# Mutating a minibinder against a Burkholderiales helix-turn-helix transcriptional regulator

Target sequence: MLREERKKLRNEPPKNLTAHEYAIAIEVALKREIGASRHAVKTLCKLTNASERTVQNWLAGVRGPSAVHLILLAQNFSSVRSTIMFLSGQEGQYAVGSEIIVDLLFEAIALLTQQ

Starting binder sequence: SIFFFFYELRRAARKIIERSDYQKAFNKLDEEGQEFIENLANLDDDADEDIVDNIFRRLLRIIAKLKA

Folding the sequences together gives this model.
């Protein structure tokens, strides 16, 4: 198996989206919009009527929002709307250069450097 | 900003591969993750937005595996 064949296969997008990948994408979008402080938790609770534990799980990337909570978040945050577009395969004109992709890059680098 | 995006990705990927203080972390990636990082390090100057969705999804997958 030659390097170029493996390179082509690795450039192909993954066929499916996992729940954990979804959770991370929303975590990054929310942190960009509002951060992860105690104030951010209380604000998200008010906006969604979700419990503090539920909101903390969103901000930790442990569990993504339910469909209803996701819609409420999308009503309030452009980064959440952009993330939905990326996850739906609508990368085009709205997503190029998105700060969310840059934030994912920095998170991956941070995790790799923490070992 | 697309040029800055690809520049930052290529630079970070080369750093992860080349520096001794990152090499232990790079070796923790599975074959798919290592190959993706190598592909980023070798991005052509003519890369364009048609690979952005692939990059986004692959980054999510790497982060999910690292956090597992």
């Amino acid at each position: 198996m030659l390097r170029e064949e493996r390179k082509k296969l690795r450039n192909e997008p993954p066929k499916n989206l996992t729940a954990h990948e979804y959770a991370i994408a929303i975590e990054v979008a929310l942190k960009r919009e509002i951060g992860a402080s105690r104030h951010a938790v209380k604000t998200l609770c008010k906006l969604t009527n979700a419990s503090e534990r539920t909101v903390q799980n969103w901000l930790a990337g442990v569990r993504g929002p339910s469909a209803v909570h996701l819609i409420l978040l999308a009503q309030n945050f452009s980064s959440v709307r952009s993330t939905i577009m990326f996850l739906s395969g609508q990368e085009g004109q709205y997503a190029v250069g998105s700060e969310i992709i840059v934030d994912l890059l920095f998170e991956a680098i941070a995790l790799l450097t923490q070992q | 900003s697309i040029f800055f995006f690809f520049y930052e990705l290529r630079r970070a990927a080369r750093k992860i591969i080349e520096r001794s203080d990152y090499q232990k972390a790079f070796n923790k990636l599975d074959e798919e993750g290592q190959e993706f990082i190598e592909n980023l390090a070798n991005l052509d100057d003519d890369a364009d937005e048609d690979i952005v969705d692939n990059i986004f999804r692959r980054l999510l997958r790497i982060i999910a595996k690292l956090k597992a």

Every structure here, and every gain, loss or absence of change in binding, is a computational estimate rather than a measurement.

## Trial 1: D53P and K67R

In the binder's fourth helix, D53 lies against the like-charged target E91, while K67 touches target L111 and forms salt bridges with E27 and E107. With these mutations, the complex is predicted to be more stable, and both are kept.

P53 rests on target G89 and Q90, and R67 retains the lysine's contacts while reaching target I24. Relief of charge repulsion and the larger arginine could each contribute.

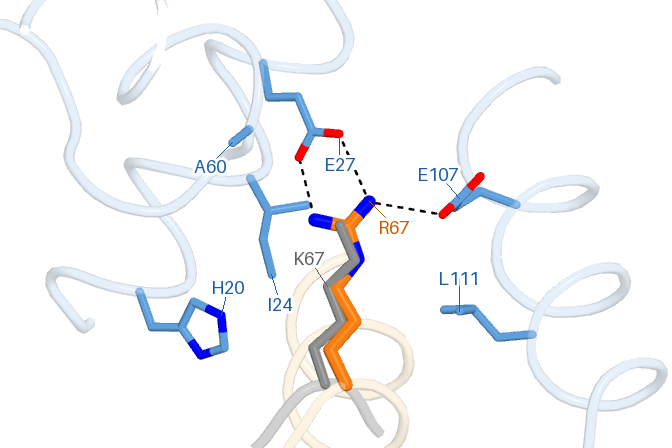
K67R, with the old side chain gray, the new one orange and target residues blue, including I24, E27, E107 and L111. Only one of the repeated predictions is pictured each time, with dashes for its possible hydrogen bonds; the text counts only contacts that most of the models share.

## Trial 2: A25G

Binder A25, in the second helix, sits against target L112. The predicted effect on affinity is beneficial, so A25G joins the best design so far.

The glycine backbone hydrogen-bonds to target T113. Removing the methyl group probably lets this helix settle more comfortably against the target.

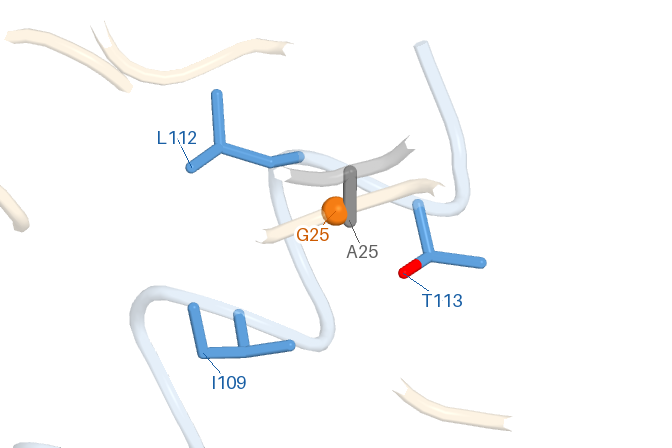
A25G with target I109, L112 and T113.

## Trial 3: K28S

Binder K28, also in the second helix, leans on target L112 and hydrogen-bonds to the backbone of L112 and Q115. Modelled engagement of the target wanes, and the lysine stays.

S28 only grazes target Q115. Serine seems too short to reach the backbone at the end of the target chain.

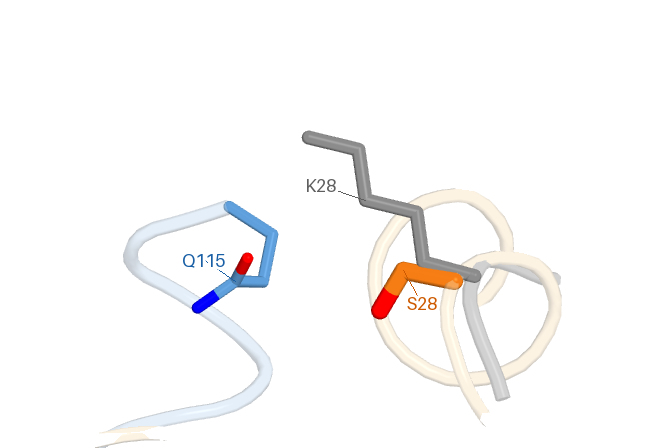
K28S with target Q115, the old binder overlaid on the new pose.

## Trial 4: K28L, P53A and R67N

Binder K28 hydrogen-bonds to the target backbone, P53 contacts target G89 and Q90, and R67 pairs with target E27 and E107. The variant is expected to bind much less strongly and is discarded.

L28 touches target L112 without hydrogen bonding, A53 meets target F86 and G89, and N67 forms no salt bridge. Losing the long, positive side chains is a plausible cause.

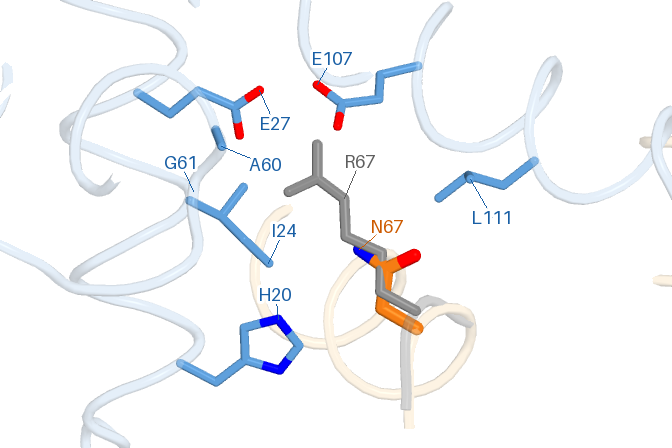
R67N with target H20, I24, E27, E107 and L111.

## Trial 5: G25N and R57E

Binder G25 hydrogen-bonds to target T113. R57, in the fourth helix, lies along target P13, P14 and L17, bonds to the backbone of P14 and N16, and pairs with E21. These mutations are predicted to make the binder far less potent than the best design so far, and are dropped.

N25 bonds to the backbone of target L112, but E57 retains only contact with target P14. Reversing the charge near target E21 is probably costly, although N25 may share the blame.

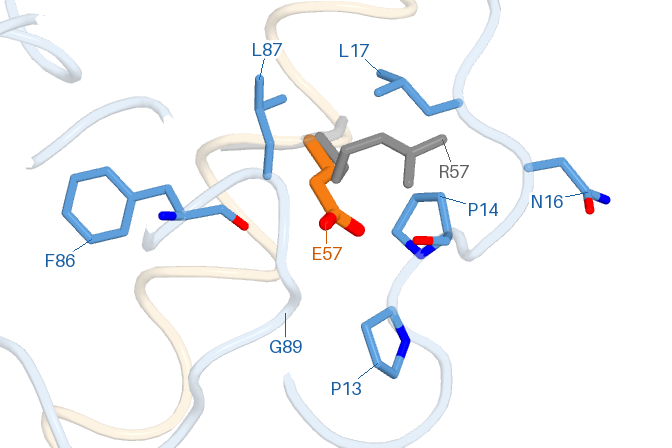
R57E with target P13, P14, N16 and L17.

## Trial 6: V52N and R61H

In the fourth helix, binder V52 contacts target F86 and Y94. R61 touches target P14, bonds to the N16 backbone and forms a salt bridge with E21. The variant shows much poorer predicted binding and is set aside.

The pose shifts. N52 leaves the aromatic rings for the backbone of target R10, and H61 holds only a hydrogen bond to target E21. Lost hydrophobic contact and lost charge may both matter.

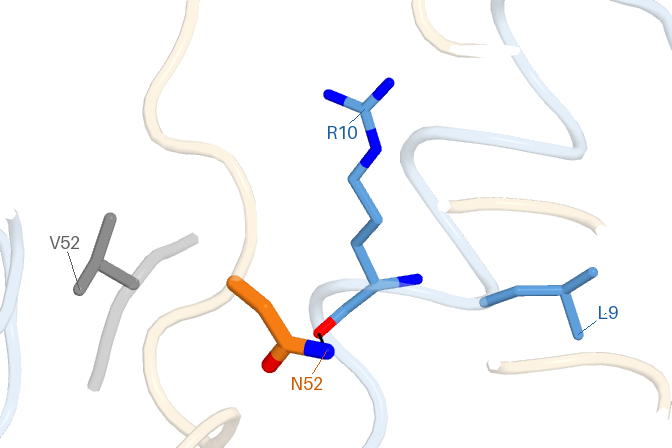
V52N with target L9 and R10, the old binder overlaid on the new pose.

## Trial 7: F4L, F36Y and N39H

Binder F4, in the first helix, brushes target S98. In the third, F36 and N39 contact target L9, with N39 also touching E5. These changes give a less stable computed complex, and none is kept.

L4 makes no lasting contact, Y36 skims target R10, and H39 touches target R10 and bonds to N11. Abandoning the hydrophobic target L9 may outweigh the new hydrogen bond.

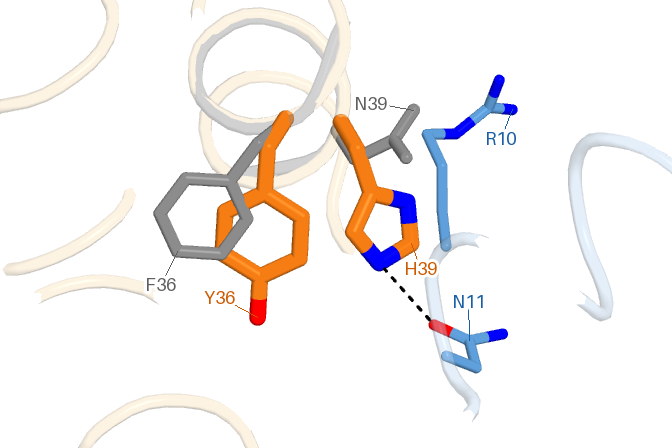
N39H and F36Y with target R10 and N11, the old binder overlaid on the new pose.

## Trial 8: G25N, R61H and L66S

Binder G25 bonds to target T113, R61 pairs with target E21, and L66, near the end of the fourth helix, covers target A108, L111 and L112. The expected effect on affinity is detrimental, so the mutations are dropped.

N25 bonds to the backbone of target T113, H61 again trades the salt bridge for a hydrogen bond, and S66 scarcely reaches target Q115. Serine likely leaves the hydrophobic patch exposed, though its share of the loss is unknown.

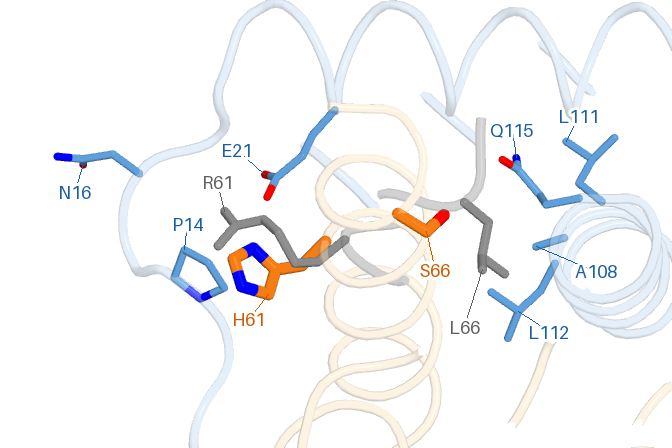
R61H and L66S with target P14, N16, E21, A108, L111 and L112.

## Trial 9: V52L and F56H

Binder V52 contacts target F86 and Y94, while F56, a helical turn away, nestles among target A25, T83, F86, L87, I101 and L104. Predicted engagement intensifies, and this becomes the best design so far.

L52 stays on target F86. H56 keeps target F86, L87, I101 and L104, and the backbone of binder S1 and I2 now bonds to target Y94. The smaller ring may allow the binder to reseat, but neither mutation is tested alone.

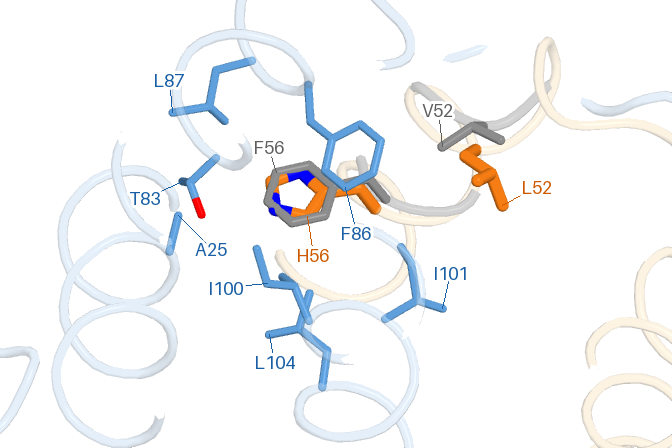
F56H and V52L with target A25, T83, F86, L87, I101 and L104.

## Trial 10: Y22V, P53Y and I63F

Binder Y22, in the second helix, contacts target I109 and T113, and P53 meets target F86, G89 and Q90. I63, in the fourth, fits among target I24, L104, E107, A108 and L111. The variant is expected to bind far less strongly and is rejected.

V22 exchanges target I109 for L112, Y53 extends to target P13 and L87, and F63 loses target A108. The new rings may be too bulky for their sites.

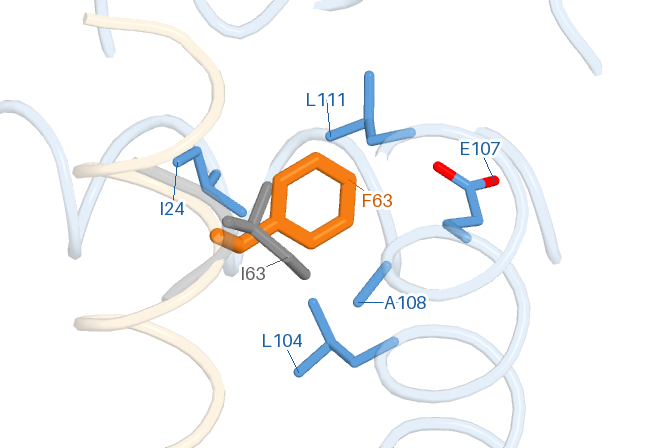
I63F with target I24, L104, E107, A108 and L111.

## Trial 11: K24N, E49D and P53L

Binder K24, in the second helix, bonds to the backbone of target Q115. E49, in the fourth, touches target E91 and Y94, and P53 sits by target G89 and Q90. The mutations are predicted to reduce binding potency sharply, and none is retained.

N24 loses the hydrogen bond, D49 loses steady contact, and L53 exchanges target Q90 for E91. Binder S1 and I2 also release target Y94. Shorter side chains at 24 and 49 may loosen the grip, as may the loss of proline's rigidity.

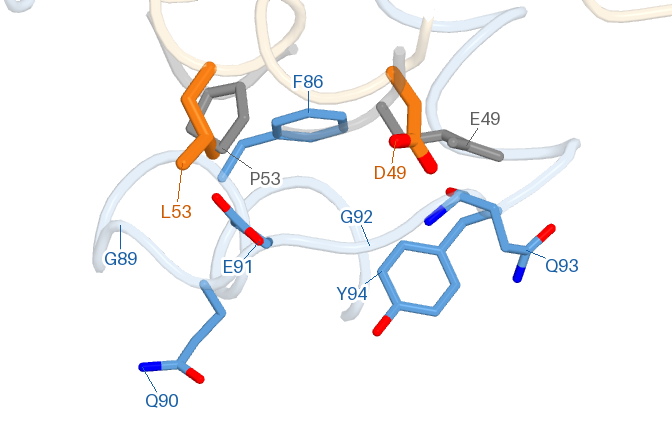
P53L and E49D with target F86, G89, Q90, E91 and Y94.

## Trial 12: F4D, E8L and E35K

Binder F4 and E8, in the first helix, and E35, in the third, make no sustained contact with the target. The variant shows better predicted binding, and all three mutations are adopted.

D4 and K35 remain out of contact, and L8 just grazes target L105. Although binder R61 now lies closer against target E21, the contacts do not readily explain the gain.

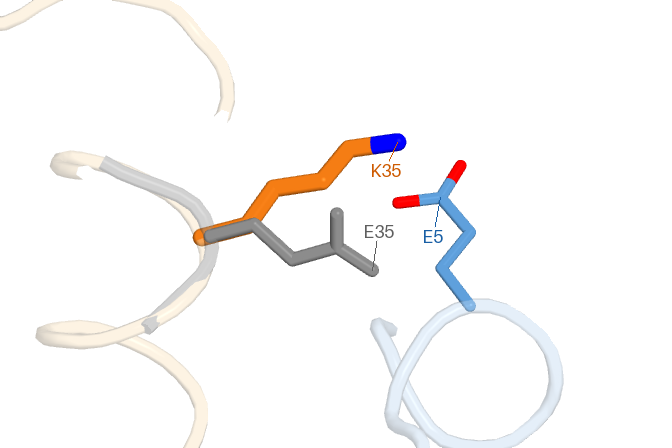
E35K with target E5.

## Trial 13: N39D, E49A and D50S

Binder N39 now has no stable partner. E49 touches target Y94 near the like-charged E91, and D50 forms a salt bridge with target R10 and a backbone hydrogen bond to E91. With these mutations, the modelled complex is about as stable as before, so the best design so far stands.

D39 touches target L9, A49 touches target E91, and S50 keeps the backbone bond while bonding to target N11. Reduced repulsion and the new bond may offset the lost salt bridge.

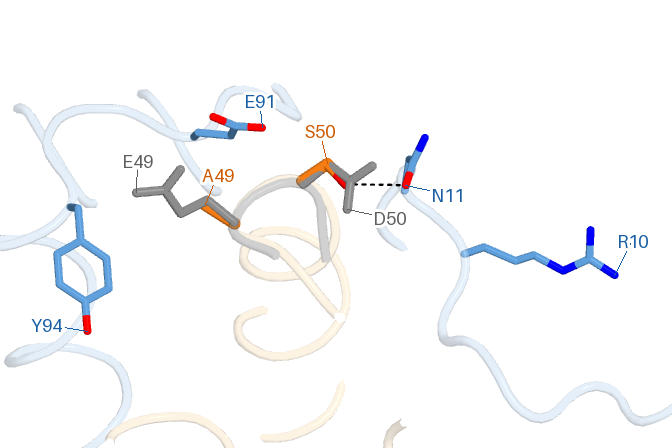
D50S and E49A with target R10, N11, E91 and Y94.

## Trial 14: F36L, A47K and L66I

Binder F36 rests on target L9, A47 occupies a loop without steady target contact, and L66 meets target L111, L112 and Q115. The predicted effect on affinity is strongly detrimental, and the variant is discarded.

Neither L36 nor K47 holds on to the target, and I66 exchanges target Q115 for A108. Leucine may be too small to replace the ring against target L9, but the other changes could also contribute.

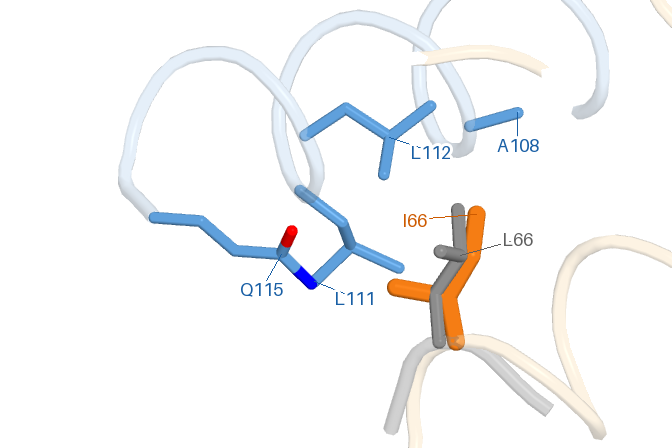
L66I with target A108, L111, L112 and Q115.

## Trial 15: N39D and E49A

Binder N39 is free of lasting contacts, and E49 lies by target Y94 and E91. Computed engagement remains essentially unchanged, and the mutations are not adopted.

D39 has no steady partner, and A49 only brushes target E91. Comparison with trial 13 suggests that D50S, and thus the salt bridge to target R10, makes little net difference.

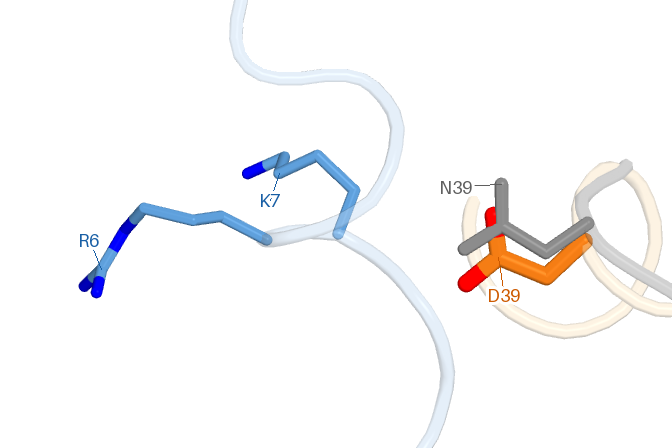
N39D with target R6 and K7.

## Trial 16: I2L and L66I

Binder I2, in the first helix, contacts target Y94, and L66 contacts target L111, L112 and Q115. The variant is expected to bind less strongly and is dropped.

L2 stays on target Y94 and adds a backbone hydrogen bond. I66 again loses target Q115, and binder K24 and K28 lose their hold on it too. Isoleucine's branching near the backbone may suit this site less well.

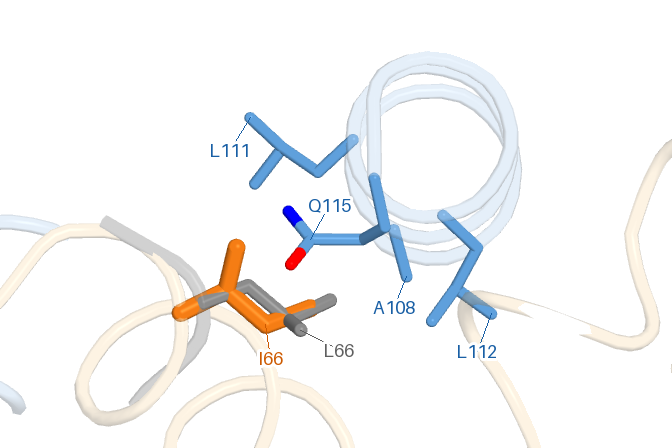
L66I with target A108, L111, L112 and Q115.

## Trial 17: G25A and R58Y

Binder G25 now lightly touches target L112 and Q115, while R58, in the fourth helix, skims target E12 and P14. The pair is predicted to make the binder less potent, and neither is kept.

A25 presses on target L112 and Y58 on target L9 and P14, but binder I16 and Y22 lose target I109. As trial 2 suggests, even a methyl group at 25 may hold the second helix away.

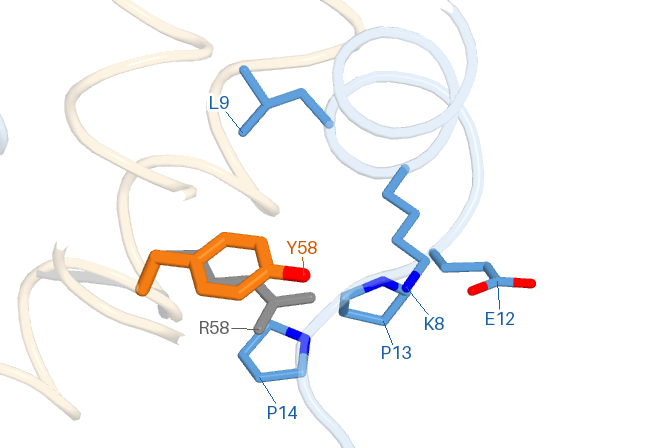
R58Y with target L9, E12, P13 and P14.

## What the predictions favor

The best design overall comes from trial 12 and carries F4D, E8L, A25G, E35K, V52L, D53P, F56H and K67R. Its modelled interface is confident, and it is predicted to bind far better than the starting design.

Final binder sequence: SIFDFFYLLRRAARKIIERSDYQKGFNKLDEEGQKFIENLANLDDDADEDILPNIHRRLLRIIAKLRA

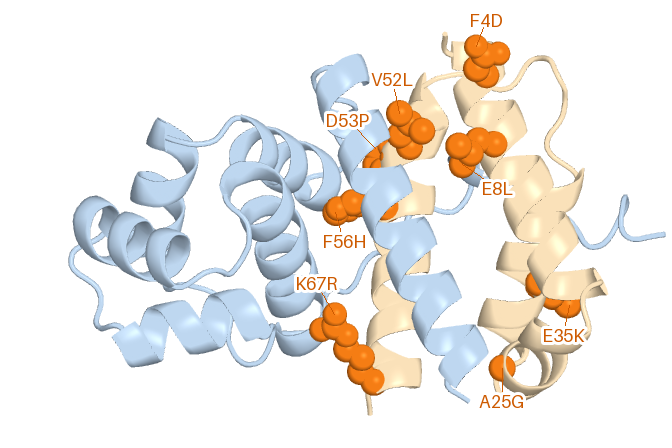
The final complex, with the target pale blue, the binder pale orange and side chains that differ from the start as orange spheres.

The binder's fourth helix carries most of the interface. The predictions favor L52 and H56 against target F86, and hydrophobic residues at binder 59, 60, 63 and 66 over target I24, L104, L105, L111 and L112. Around this core, they favor arginine at binder 57 and 61, near the target's P14 to L17 loop and E21, and at 67, facing target E27 and E107. Binder 53 appears best as proline, although it never changes alone.

Elsewhere, binder F5 covers target Y94, I101 and V102, and F36 covers target L9. The clearest evidence, from single mutations, favors glycine at binder 25 and a long lysine at 28, while positions 39, 49 and 50 tolerate some changes. Results from combined mutations argue more tentatively against removing the arginines, placing asparagine at 52, crowding 53 or 63 with aromatic rings, or replacing F36 or L66.